The starting design is a 126-residue nanobody with no settled place on its target: the predictions cannot say with confidence where it sits. That target is FeoA, an Fe2+ transport system protein from Azospirillaceae.

Target sequence: MKLSTLRRGQQARIHQINASDSLTRKLLEMGLEEGMDVTLLHEGPIARDPIAIRIAGDRVIALRRRDADAIHLSPLS

Starting nanobody: QVQLVESGGGLVQAGGSLRLSCAASGNISNLNIMGWYRQTPGSQRELVATIARFYGDYAGNTNYVDSVKGRFTISGDNAKNTVYLQMSSLKPEDTAVYYCNLQPFYYRRAEPPDYWGQGTQVTVSS

All structures and effects here come from comparing computer predictions, and none is measured. Residues are numbered sequentially along each chain, without an antibody numbering scheme. Each step makes replacements in the working design, the best so far, and is judged against it.

## Step 1: Polar side chains in CDR3

What happens when F105S and Y107E exchange two CDR3 aromatics, neither with a known partner, for a small polar residue and an acid? The modelled interaction stays about the same. The nanobody still has no dependable placement, and the starting design is kept.

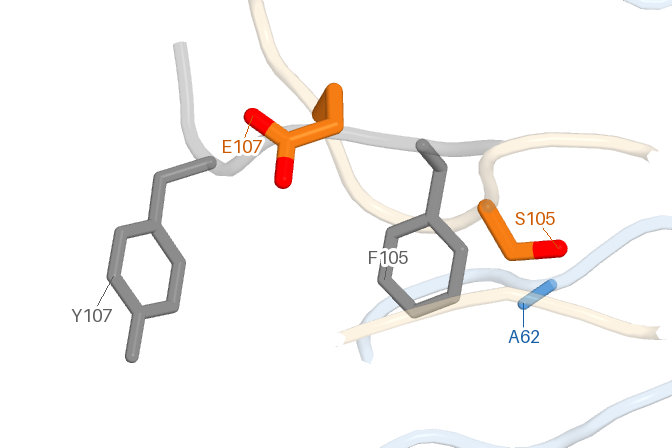
F105S and Y107E near target A62, with the old binder laid onto the new pose; in close-ups, old side chains are gray, new ones orange and target residues blue. Throughout, dashed lines are the polar contacts of just the one model drawn; the text goes by what most predictions agree on, which may be fewer bonds.

## Step 2: Trimming CDR2

T50S removes a methyl group, and Y55I swaps a phenol for a branched hydrocarbon. With neither original residue reliably placed, does it matter? The pair is predicted to weaken binding and is dropped. The pose remains uncertain, so contacts cannot explain the loss.

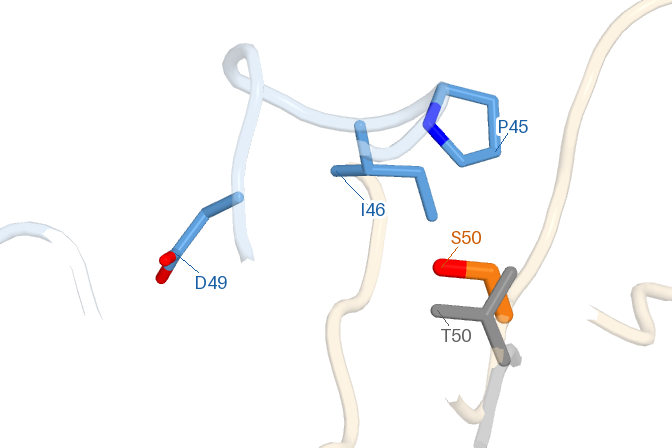
T50S with target P45, I46 and D49.

## Step 3: Glycine at 110

Does a more flexible CDR3 make a difference? A110G removes the methyl of an alanine with no established contact. Predicted binding is essentially unchanged, no clear pose emerges, and A110 stays.

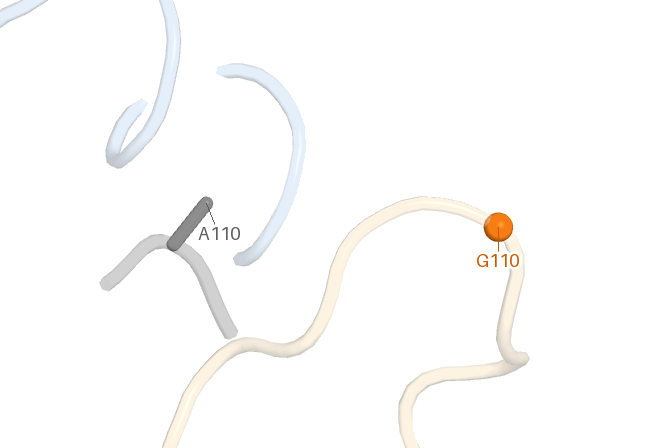
A110G, with the old binder laid onto the new pose and no target residue near enough to draw.

## Step 4: A larger ring at 54

F54W enlarges a CDR2 aromatic whose partners are so far unknown. What does the extra ring do? The modelled interaction gets weaker, and F54 is retained. Without a trustworthy pose, the cause stays open.

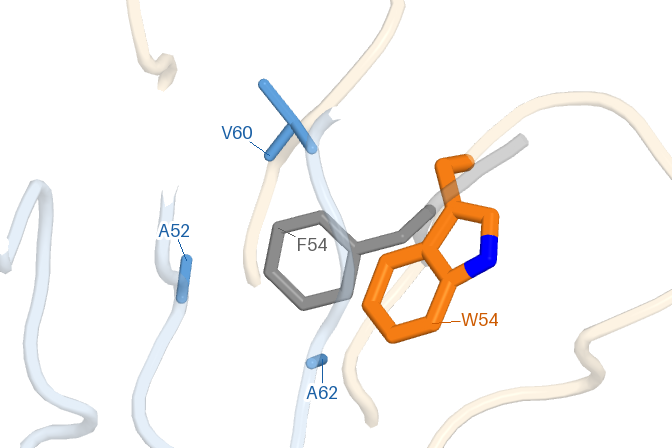
F54W with target A52, V60 and A62.

## Step 5: Tryptophans in CDR3

And if the larger rings go into CDR3, as F105W and Y107W, where the old residues have no defined contacts? This is predicted to strengthen binding, and the variant becomes the working design.

A pose now emerges. W105 lies against the target's H42, E43, G44, P50, I51 and A52, while W107 rests on its D58 and V60. Glycine, alanine and proline leave room for a broad, flat indole to approach the strands, which may anchor the loop. This step alone cannot divide the credit between the two tryptophans.

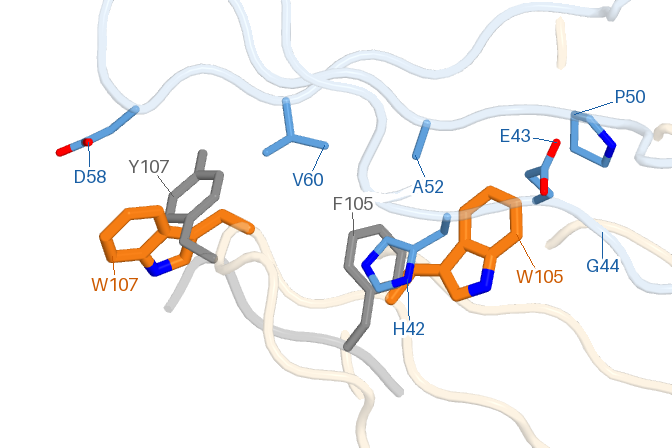
F105W and Y107W with target H42, E43, G44, P50, A52, D58 and V60.

## Step 6: Positions 57 and 110

D57Q neutralizes a CDR2 residue that touches target K26, and A110Y enlarges a CDR3 residue with no regular partner. How does the pair fare? It is predicted to impair binding and is discarded. The pose becomes uncertain again. Losing an acid near a lysine could contribute, but so could the bulk at 110.

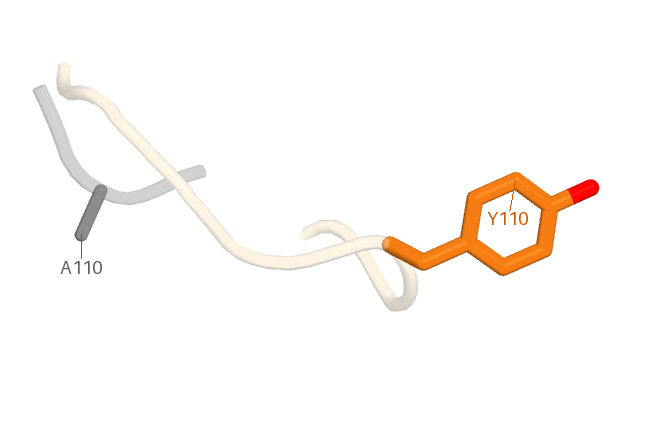
A110Y, with the variant laid onto the earlier pose and no target residue near enough to draw.

## Step 7: Acids in CDR3

Q103E charges a residue that only grazes target E43, and W107D replaces the ring lying on target D58 and V60. What comes of adding two acids? The modelled interaction gets stronger, and both are carried forward.

D107 touches the target's L41 and V60 and forms a salt bridge with its R54, whereas E103 has no lasting contact. The charge pair is a plausible reason for the gain, though neither replacement is tested alone.

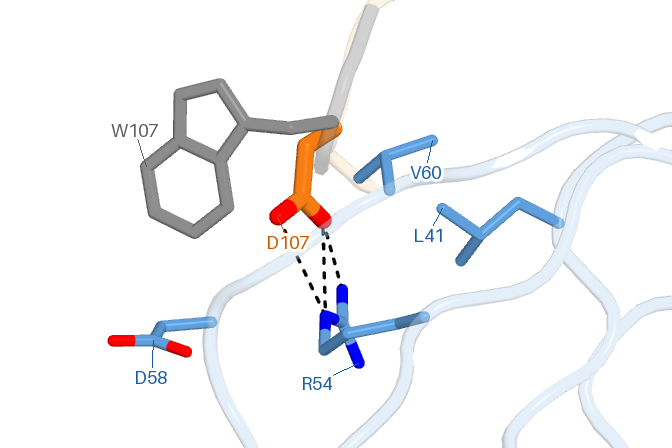
W107D with target L41, R54, D58 and V60.

## Step 8: Positions 104 and 105

P104A removes a proline with no consistent target contact, and W105F shrinks the ring covering target H42, E43, G44, P50 and A52. Can the loop accommodate both? Predicted binding weakens sharply, so the working design stands. The pose is no longer reliable, perhaps because the ring covers less surface, the loop loses proline's stiffness, or both.

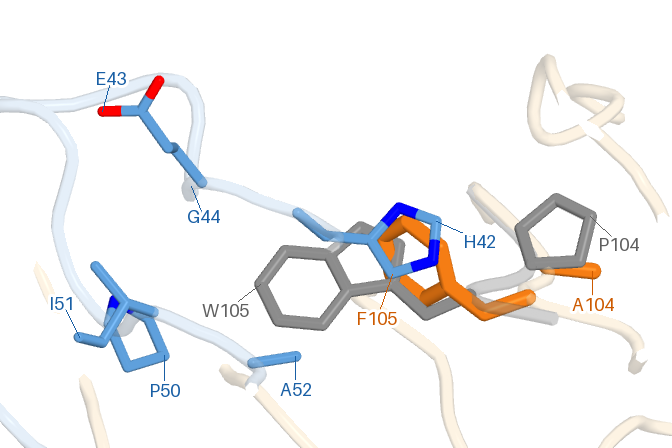
W105F and P104A with target H42, E43, G44, P50, I51 and A52, the variant laid onto the earlier pose.

## Step 9: Positions 31 and 105

What if W105F, on that same patch, comes instead with L31I, which reshapes a CDR1 leucine touching target V60? The modelled interaction gets much weaker, and the pair is set aside. Again the nanobody has no clear placement. Suspicion falls on the shared W105F, but the isoleucine may also contribute.

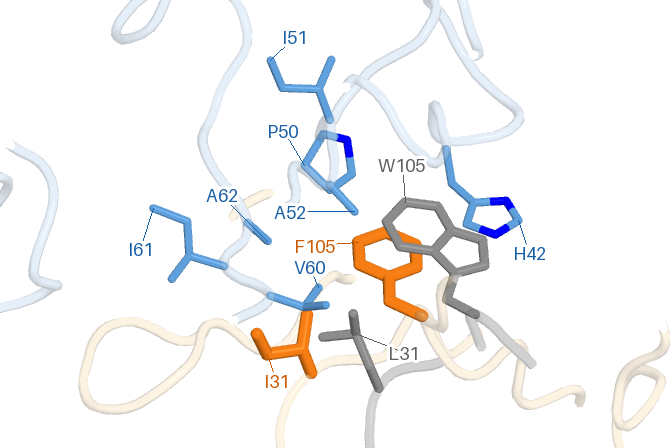
W105F and L31I with target H42, P50, I51, A52, V60, I61 and A62.

## Step 10: Moving a charge

T50E puts an acid where threonine rests on target P45 and I46. D107L removes the acid that pairs with target R54 and touches L41 and V60. Is the trade an even one? It is predicted to impair binding severely and is not kept. The pose is lost. Leucine cannot form the salt bridge, and glutamate probably suits a nonpolar patch poorly, so either could be responsible.

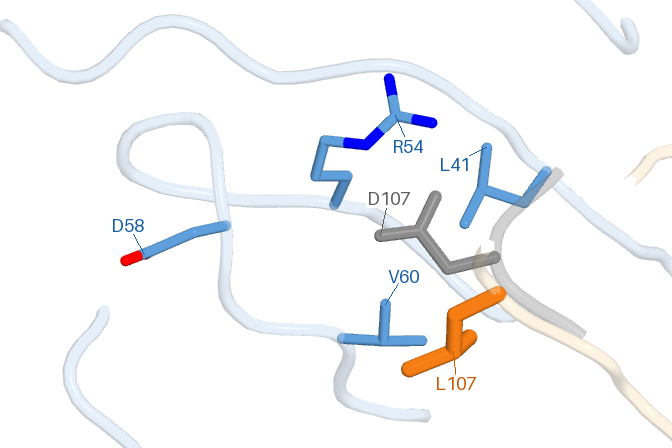
D107L with target L41, R54, D58 and V60, the variant laid onto the earlier pose.

## Step 11: Moving the tryptophan

Can the indole serve two positions along? W105Q takes it off the patch around target G44 and P50, and D107W installs it in place of the partner of target R54. The modelled interaction gets far weaker, leaving the working design as it is. No firm pose survives. Since W107 is compatible with a pose in step 5, the missing ring at 105 is the likelier cause, though the charge pair goes too.

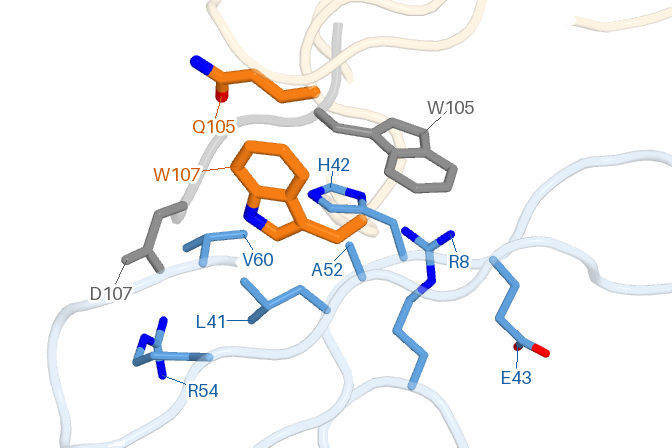
D107W and W105Q with target R8, L41, H42, E43, A52, R54 and V60, the variant laid onto the earlier pose.

## Step 12: Isoleucine at 106

Y106 in CDR3 makes a backbone hydrogen bond to target H42. What does Y106I change? Predicted binding holds about level, and the tyrosine stays. I106 makes the same bond, which suggests that this position works through its main chain and has little need of the ring.

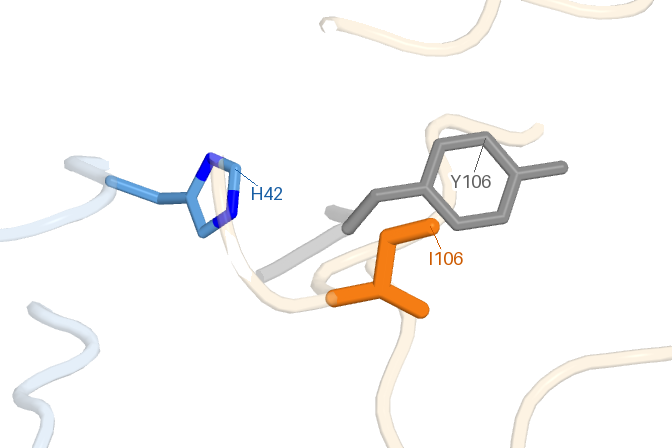
Y106I with target H42.

## Step 13: Positions 50 and 105

T50G strips away the side chain touching target P45 and I46, while W105F reduces the ring over neighbouring G44 and P50. What is the effect of making both smaller? Together they are predicted to weaken binding greatly, and neither is adopted. The placement becomes doubtful, plausibly because adjoining parts of the interface lose packing at once.

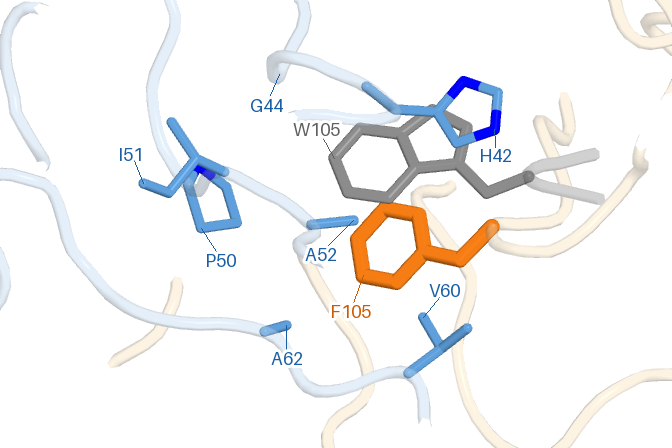
W105F with target H42, G44, P50, I51, A52, V60 and A62.

## Step 14: Larger residues in CDR2

Does added bulk suit CDR2? T50Y enlarges the residue on target P45 and I46, and Y58W enlarges one with no persistent contact. The modelled interaction gets weaker, so both are dropped.

Y50 keeps the threonine's partners and adds hydrogen bonding to the backbone of target I46 and D49. W58 finds no steady partner, and binder I33 loses contact with target P50. The larger rings may disturb the surrounding fit, and new hydrogen bonds evidently do not guarantee a gain.

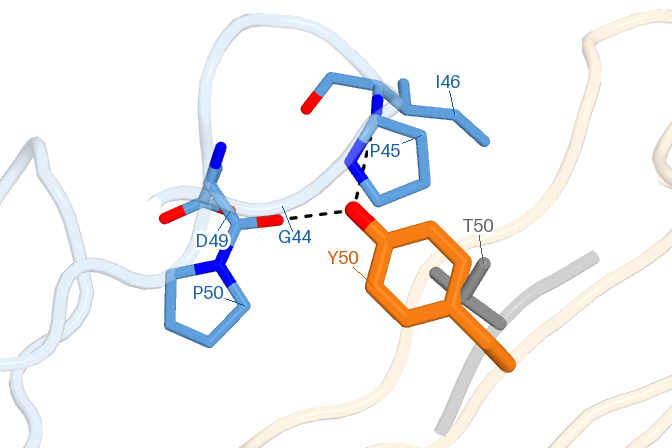
T50Y with target G44, P45, I46, D49 and P50.

## Step 15: Aliphatic residues in CDR2

What about hydrocarbons at the same sites, with T50I at the contact with target P45 and I46, and Y58L at the unpartnered tyrosine? The pair is predicted to impair binding heavily and is rejected. The pose becomes unreliable. Isoleucine looks a natural match for that nonpolar patch, so the contacts offer no ready explanation, and the leucine may be to blame.

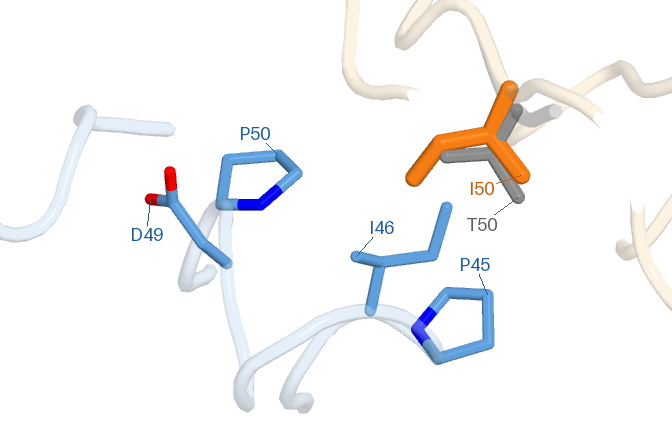
T50I with target P45, I46, D49 and P50.

## Step 16: Aspartate at 58

Y58D alone makes that binder tyrosine small and acidic. Can a residue without a steady target contact matter? Here it is predicted to strengthen binding greatly, and the variant becomes the working design.

The new aspartate has no stable partner either, but its neighbours gain some. Binder F54 now meets target L63, Y55 meets target M30, and D57 forms a salt bridge with target R64, while binder I33 leaves target P50. The effect seems indirect: replacing a bulky hydrophobic group with a small, readily solvated one may let CDR2 settle more closely against the target.

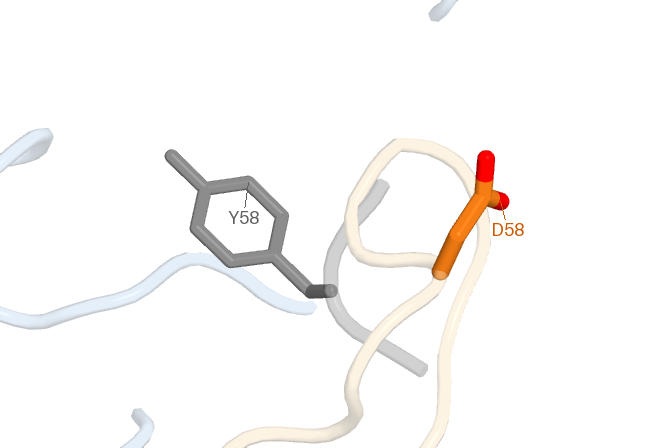
Y58D, with the old binder laid onto the new pose and no target residue near enough to draw.

## Step 17: Positions 31 and 54

L31I alters the leucine now lying along target V60, I61 and A62, and F54L replaces the ring on target P50, A62 and L63. How much do these shapes matter? The modelled interaction is about as strong as before, and the working design is unchanged.

I31 only brushes V60 and A62. L54 keeps the ring's partners and also reaches target R64, and binder Y55 picks up target K26. Either both sites tolerate similar hydrophobic residues, or gains and losses cancel.

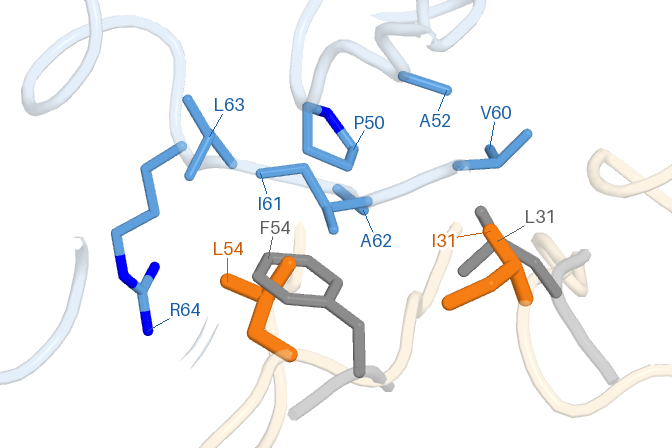
F54L and L31I with target P50, A52, V60, I61, A62, L63 and R64.

## Step 18: Phenylalanine at 105

What does W105F do by itself, where tryptophan spans target H42, E43, G44, P50 and A52? The modelled interaction gets much weaker, and W105 stays.

F105 still touches H42, P50 and A52 but no longer reaches E43 or G44. Binder E103 gains a hydrogen bond to H42, yet Y106 loses its backbone bond to that histidine, and framework V65 loses target I46. The full indole therefore appears both to cover the patch and to keep other contacts aligned, which fits the losses in every earlier step that removes it.

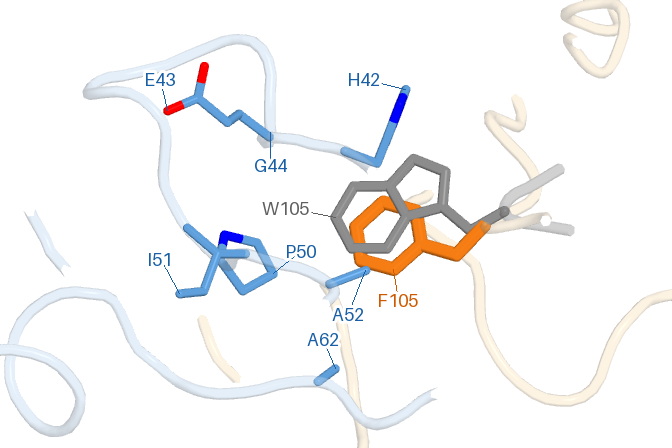
W105F with target H42, E43, G44, P50, I51, A52 and A62.

## The resulting design

The best design overall comes from step 16 and carries Y58D, Q103E, F105W and Y107D. It has a confidently modelled interface and is predicted to bind far more strongly than the start.

Final nanobody: QVQLVESGGGLVQAGGSLRLSCAASGNISNLNIMGWYRQTPGSQRELVATIARFYGDDAGNTNYVDSVKGRFTISGDNAKNTVYLQMSSLKPEDTAVYYCNLEPWYDRRAEPPDYWGQGTQVTVSS

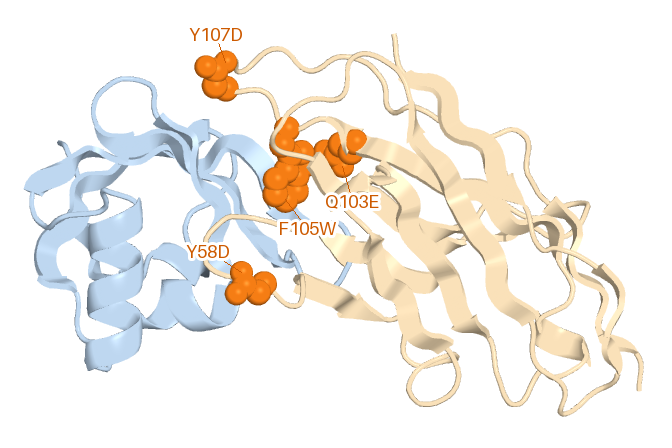
The whole final complex, with the target pale blue, the binder pale orange and side chains that differ from the start as orange spheres.

## What this target wants

Above all, the predictions favor tryptophan at binder position 105, spread over the target's H42, E43, G44, P50 and A52. Beside it, 106 supplies a backbone hydrogen bond with either tyrosine or isoleucine. Aspartate is favored at 107, although the final model retains only its contact with target V60, without the R54 salt bridge. CDR3's salt bridge there joins E111 to target R8.

Hydrophobic side chains at binder 31 and 54 cover the target's strand from V60 to L63. T50, with framework L47 and V65, covers the P45–I46 loop, and framework N61 and N63 hydrogen bond to target D49. CDR2 also reaches the helix, with Y55 on target E29 and M30 and the G56 backbone bonded to K26, while its D57 pairs with target R64. A small acid at binder 58 seems to support this arrangement without a steady contact of its own.

The predictions argue most clearly against shrinking W105 or restoring tyrosine at 58. They also counsel against replacing T50 or removing the acids at 57 and 107, though that evidence comes only from paired replacements.